An arginine in a loop of the target, a stress responsive protein from Spirochaetales, stood out at the binding site. It lay beside a largely hydrophobic patch of strand and loop, which a 90-residue minibinder faced with its second and third helices.

Target sequence: MISHNVFFELKNDSEEAVSKLISECHKYLKPIEGIIYFIAGSMHEEHDRDVNVRDYHVATHVTFRNQEAHDKYQIHPLHNEFAERNKDNWKSVRVFDWLPDYNC

Starting binder: HNNSYSRAELKALLDAAIAEFRPILERFVKARIAAGKDTEDQIFEAAKAAGEKRFQEFKDEYLKNSPQYAAEIHRDFMVRLDLDFEKLMQ

Modelled complex:
């Protein structure tokens, strides 16, 4: 399993733009094969401790079966269309990939 | 009567749901392997769809009054489904 987490900081950060990007994640990214679990959402603005990262607006979480599923996702036509449609509004994109530790 | 379950109670209910679902998943996956018409990726997507349906039943029964746990429990169910699936594909 691979945990793939992406944090989008937007140029236009209106509520409408945030909601649209989340909707685009569900439309273009969620249907891609090899995903165990998918969720997208907005930054939780009420969490403002010093250690909280707050310089983003939308996050996606994707858990992939394996490395092959991740690699196919990255080159998938829907993934490319998602990026092409939305990249003009991205101020920054940060990716945190990690390996879940399950002892089952 | 709508029950409000604690996180610990929901984890226990999830354990029971997975134990009940596991033999159903095994029969489903083994039948598709034996039919020989599907790739491993296609079998996974079918197993995932069956698992999502089972999770929706769990959500409707146990998560109505504890919606704050829905995302965590959903993820836990789907991860355990994949662990079981991967064992079947070995």

All structures and outcomes described here were computed, and none was tested experimentally. Each trial mutated the binder and was compared with the template, the best design up to that point.

## Trial 1: Val79Ile/Asp82Tyr

In helix 3, Val79 touched the target's Met1 and Tyr102, while Asp82 lay against Met1 and Ile36 and formed a salt bridge with that arginine, Arg65. With Val79Ile/Asp82Tyr in place, predicted binding rose, and the variant became the template. Ile79 met Thr63 and Tyr102. Tyr82 covered Met1, Ile36 and Arg65 and hydrogen-bonded to the Arg65 backbone. Added nonpolar surface may have helped, though neither mutation could be credited alone.

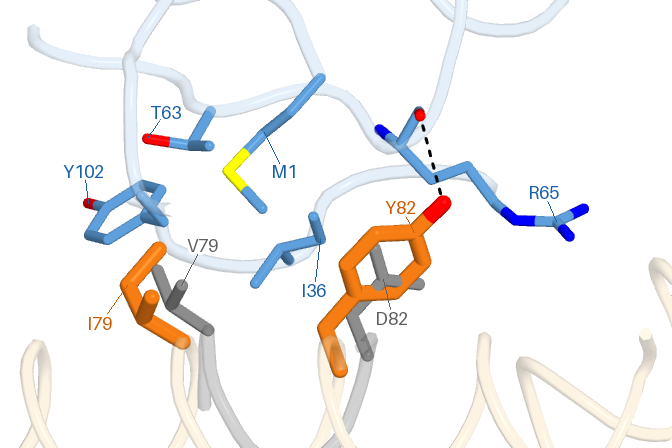
Val79Ile/Asp82Tyr near target Met1, Ile36, Thr63, Arg65 and Tyr102, with old side chains gray, new ones orange and target residues blue. The close-ups each come from a single predicted structure, whose polar contacts are dashed; only those that persist from model to model count as bonds in the text.

## Trial 2: Phe44Glu/Tyr82Glu

Phe44, in helix 2, rested on the target's Gly34, Ile35, Ile36 and Arg65, sharing the last two with Tyr82. Exchanging both rings for glutamate brought a large loss of predicted affinity. No reliable binding mode emerged. Despite the nearby arginine, two carboxylates were probably ill suited to covering Ile36.

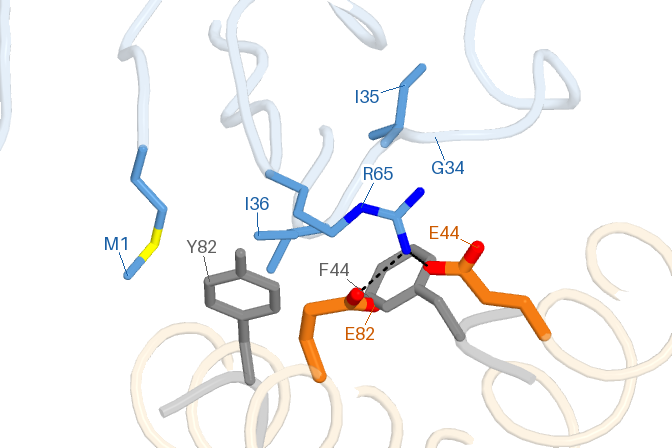
Phe44Glu/Tyr82Glu near target Met1, Gly34, Ile35, Ile36 and Arg65.

## Trial 3: Arg75Leu/Leu83Tyr

In helix 3, Arg75 lay against the target's Tyr37, and Leu83 grazed Met1 and Tyr102. Arg75Leu/Leu83Tyr behaved in the prediction as a severely compromised binder. Yet Leu75 still met Tyr37, and Tyr83 engaged Met1, Tyr102 and Cys104, so the contacts did not explain the decline.

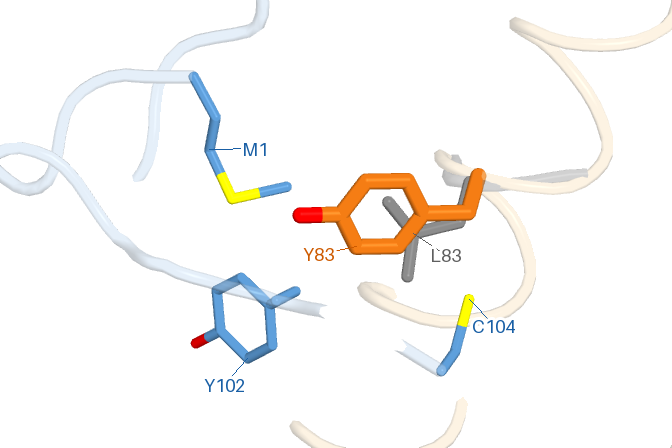
Leu83Tyr near target Met1, Tyr102 and Cys104.

## Trial 4: Leu81Ala

Leu81, also in helix 3, had no lasting contact with the target. The Leu81Ala variant was predicted to bind more strongly and was carried forward. Ala81 likewise stayed clear, but the binder's Glu40 now packed against Arg65. The effect was presumably indirect, perhaps a shift in how the helices settled.

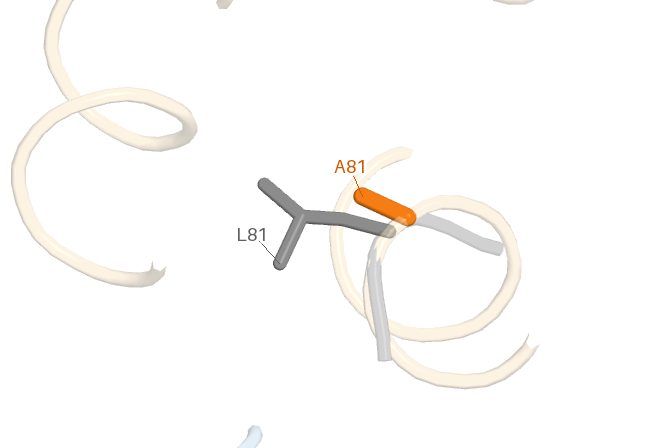
Leu81Ala, with no target residue near enough to be drawn.

## Trial 5: Phe44Ile/His74Asp

Phe44 covered the target's Gly34 to Ile36 and Arg65, and His74, in helix 3, leaned on Tyr37. Predicted affinity for Phe44Ile/His74Asp went down sharply, and the binder's placement became uncertain. Branched isoleucine may have been a poor substitute for a flat ring, or aspartate a poor neighbour for Tyr37.

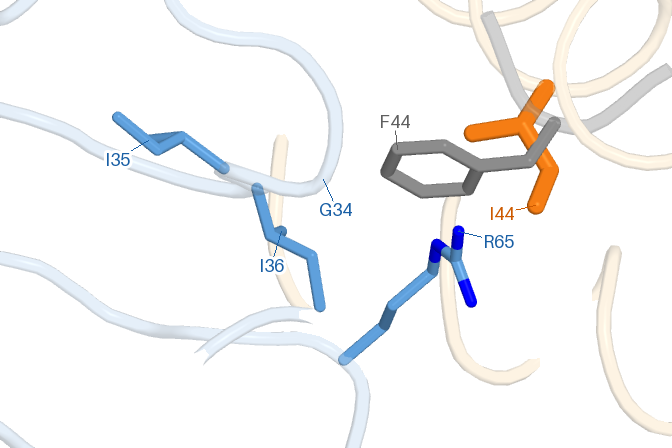
Phe44Ile near target Gly34, Ile35, Ile36 and Arg65.

## Trial 6: Lys48Tyr

Lys48, in helix 2, lay along the target's Ile35 and hydrogen-bonded to its backbone. With Lys48Tyr installed, the binder was predicted to be far inferior. Tyr48 touched Ile36 instead, and the hydrogen bond vanished, as did the contacts of Phe44 with Ile35 and Ile79 with Thr63. A rigid ring probably could not reach the backbone as the flexible amine had.

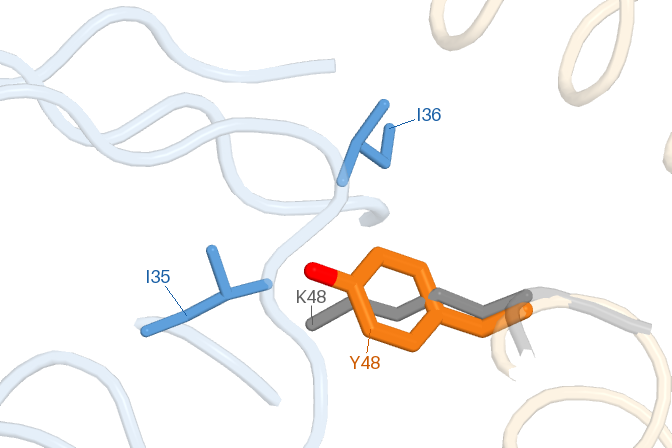
Lys48Tyr near target Ile35 and Ile36.

## Trial 7: Tyr82Ala

Tyr82 spanned the target's Met1, Ile36 and Arg65, bonding to the arginine's backbone. With Tyr82Ala in place, predicted binding stayed about level, and the template was kept. Ala82 touched only Ile36 and Ile79 left Thr63, but the binder's Glu86 formed a salt bridge with Arg65, possibly in compensation. The ring thus appeared dispensable, suggesting that the first trial's gain owed something to Ile79 or to removing the aspartate.

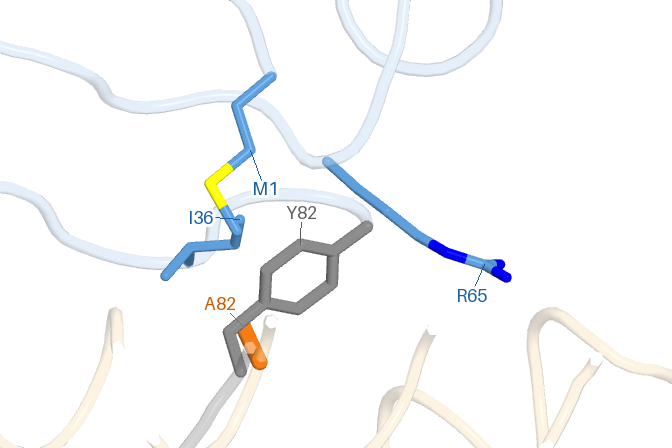
Tyr82Ala near target Met1, Ile36 and Arg65.

## Trial 8: Phe44Trp

This trial enlarged the ring of Phe44, which sat on the target's Gly34, Ile35, Ile36 and Arg65. Phe44Trp gave a loss of predicted affinity. Trp44 kept Ile36 and Arg65 and hydrogen-bonded to the Ile35 backbone, but no longer packed against Gly34 or Ile35. The smaller ring apparently fitted this loop better.

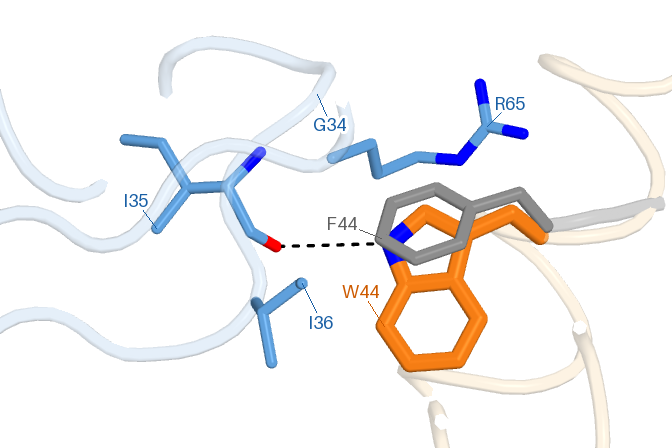
Phe44Trp near target Gly34, Ile35, Ile36 and Arg65.

## Trial 9: His74Trp/Met78Thr

In helix 3, His74 touched the target's Tyr37 and Met78 brushed Ile36. His74Trp/Met78Thr behaved as a weaker binder in the model. Trp74 still met Tyr37, and Thr78 skimmed Ile36 and Tyr37. However, the backbone hydrogen bond from the binder's Ala71 to Tyr37 disappeared, along with packing of Lys48 on Ile35 and Ile79 on Thr63. Either mutation might have unseated the binder.

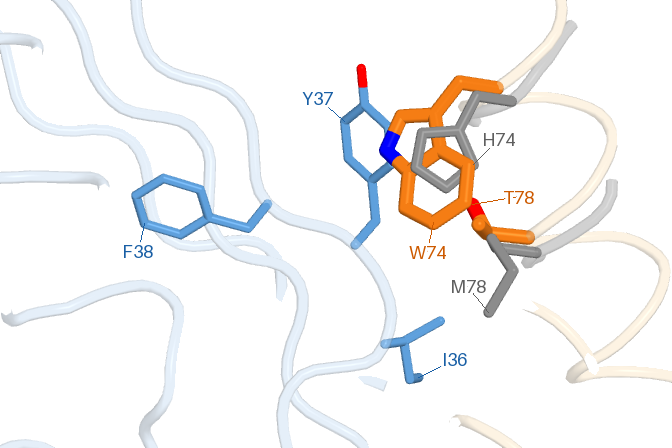
His74Trp/Met78Thr near target Ile36, Tyr37 and Phe38.

## Trial 10: Lys48Gly

The Lys48 side chain, which packed and hydrogen-bonded at the target's Ile35, was removed. The Lys48Gly variant was expected to bind much less strongly. Gly48 held no contact, and glycine may also have loosened the helix. Together with Lys48Tyr, this suggested that the bond to the Ile35 backbone mattered.

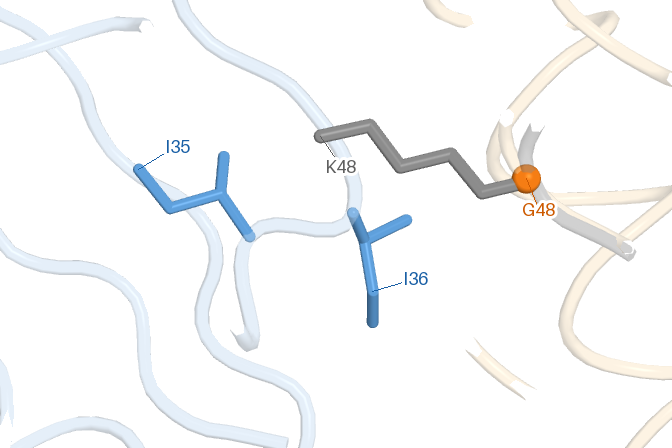
Lys48Gly near target Ile35 and Ile36.

## Trial 11: Glu45Tyr/Tyr82Asp

Glu45, in helix 2, touched the target's Glu33 and hydrogen-bonded to the Gly34 backbone, while Tyr82 covered Met1, Ile36 and Arg65. Predicted affinity for Glu45Tyr/Tyr82Asp dropped steeply, leaving no dependable pose. Since the starting design had accommodated Asp82, suspicion fell mainly on position 45, although it was not isolated.

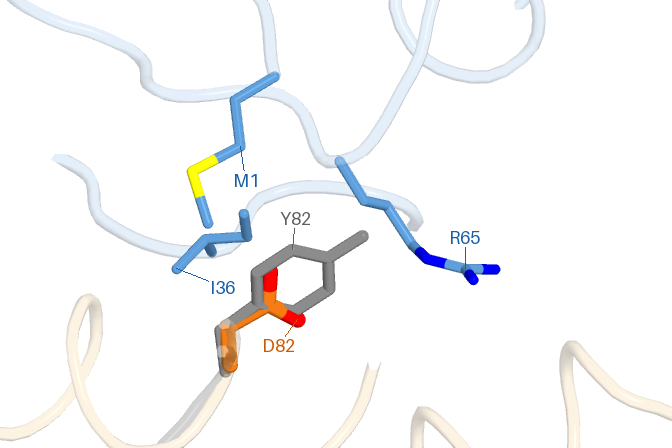
Tyr82Asp near target Met1, Ile36 and Arg65.

## Trial 12: Lys59Glu/Arg75Lys

Lys59, in helix 2, made no persistent target contact, whereas Arg75 rested on the target's Tyr37. With Lys59Glu/Arg75Lys installed, the binder was modelled as superior and became the template. Glu59 stayed off the target, Lys75 kept Tyr37, and Ile79 gained Met1. The slimmer lysine may have let helix 3 settle closer, but the charge reversal could also have contributed.

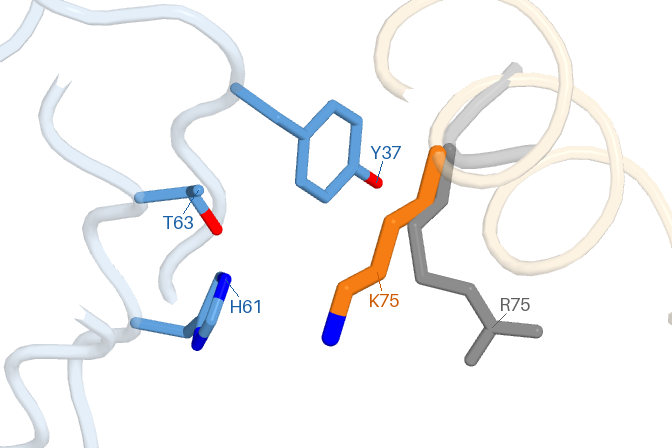
Arg75Lys near target Tyr37, His61 and Thr63.

## Trial 13: Ser66Asn/Ala71Ser

Ser66 lay in a binder loop with no regular target contact, and Ala71, in helix 3, hydrogen-bonded through its backbone to the target's Tyr37. With Ser66Asn/Ala71Ser in place, computed binding held roughly level, so the template stood. Asn66 remained free and Ser71 kept the bond, which required no particular side chain.

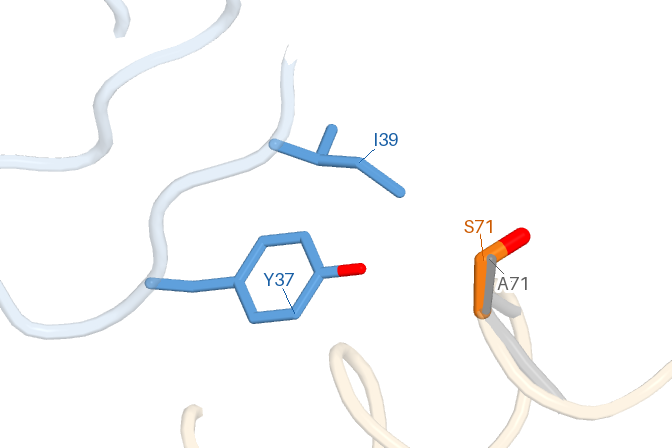
Ala71Ser near target Tyr37 and Ile39.

## Trial 14: Glu40Gln/Phe44Ser

In helix 2, Glu40 formed a salt bridge with the target's Arg65, which Phe44 also touched along with Gly34 to Ile36. Glu40Gln/Phe44Ser produced a large predicted loss of affinity, and the binder could not be placed with confidence. Losing an ion pair and a ring together probably left this region without an anchor.

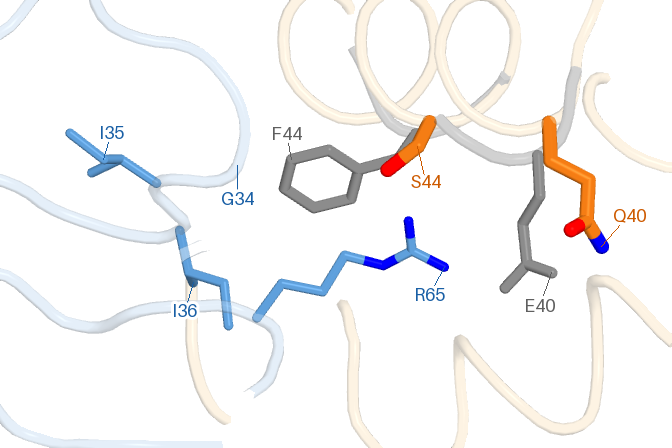
Glu40Gln/Phe44Ser laid onto the earlier design's pose, near target Gly34, Ile35, Ile36 and Arg65.

## Trial 15: Asn65Asp/Ala71Ser

The binder's loop residue Asn65 had no stable target contact, while the Ala71 backbone bonded to the target's Tyr37. Asn65Asp/Ala71Ser behaved computationally as about equivalent to the template, which was retained. Asp65 found no partner and Ser71 again preserved the bond, consistent with tolerance at both positions.

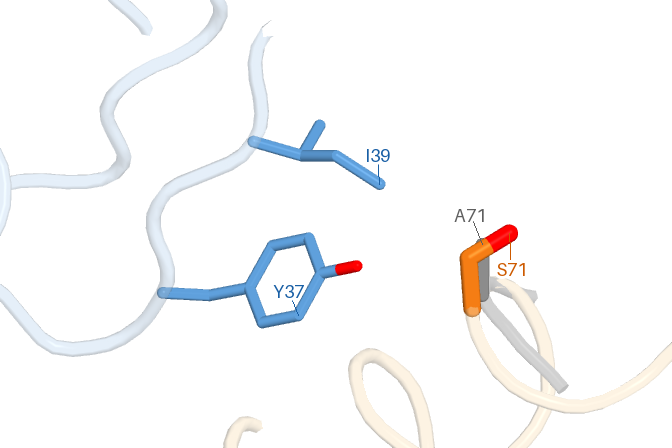
Ala71Ser near target Tyr37 and Ile39.

## Trial 16: Glu45Leu/Ile79Val

Glu45 touched the target's Glu33 and bonded to the Gly34 backbone, and Ile79 reached Met1, Thr63 and Tyr102. The Glu45Leu/Ile79Val variant was predicted to bind far less strongly. Leu45 only grazed Glu33 and could not form the hydrogen bond, while Val79 fell short of Thr63. The binder's Leu83 gained Met1, but packing of Glu40 on Arg65 and Phe44 on Ile35 was lost. Either mutation could have been responsible.

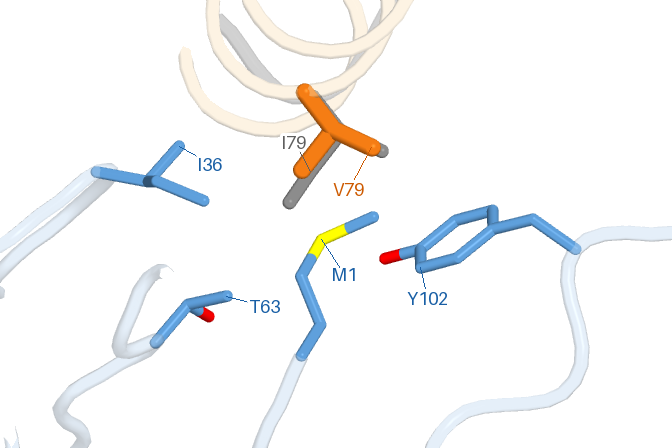
Ile79Val near target Met1, Ile36, Thr63 and Tyr102.

## The resulting design

The best design came from trial 12 and carried Lys59Glu/Arg75Lys/Val79Ile/Leu81Ala/Asp82Tyr. It was predicted to bind far better than the starting binder, with a confidently modelled interface.

Final binder: HNNSYSRAELKALLDAAIAEFRPILERFVKARIAAGKDTEDQIFEAAKAAGEKRFQEFEDEYLKNSPQYAAEIHKDFMIRAYLDFEKLMQ

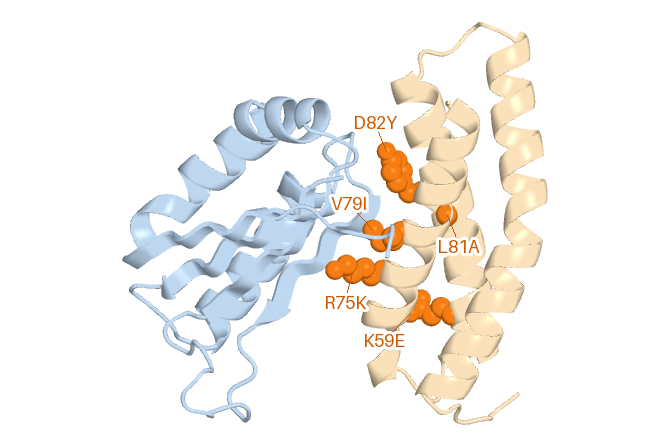
The final complex, with the target pale blue, the binder pale orange and side chains differing from the start as orange spheres.

The predictions favored a helix 2 closely fitted to the target's Glu33 to Ile36. The clearest preferences were phenylalanine at binder position 44 and lysine at 48, bonded to the Ile35 backbone. Glu45, bonded to Gly34, also seemed important, though it was never changed alone. Glu40 and Asp41 supplied salt bridges to the target's Arg65, with Asp41 also reaching Lys72.

On helix 3, the favored design set His74, Lys75 and the backbone of a small residue at 71 against the target's Tyr37, and Ile79 against Met1, Thr63 and Tyr102. Position 82 accepted tyrosine or alanine, and alanine was preferred to leucine at 81. The predictions argued against replacing Phe44, Glu45 or Lys48, against acids at both 44 and 82, and against assuming that bulkier side chains at 74 or 83 would improve the fit.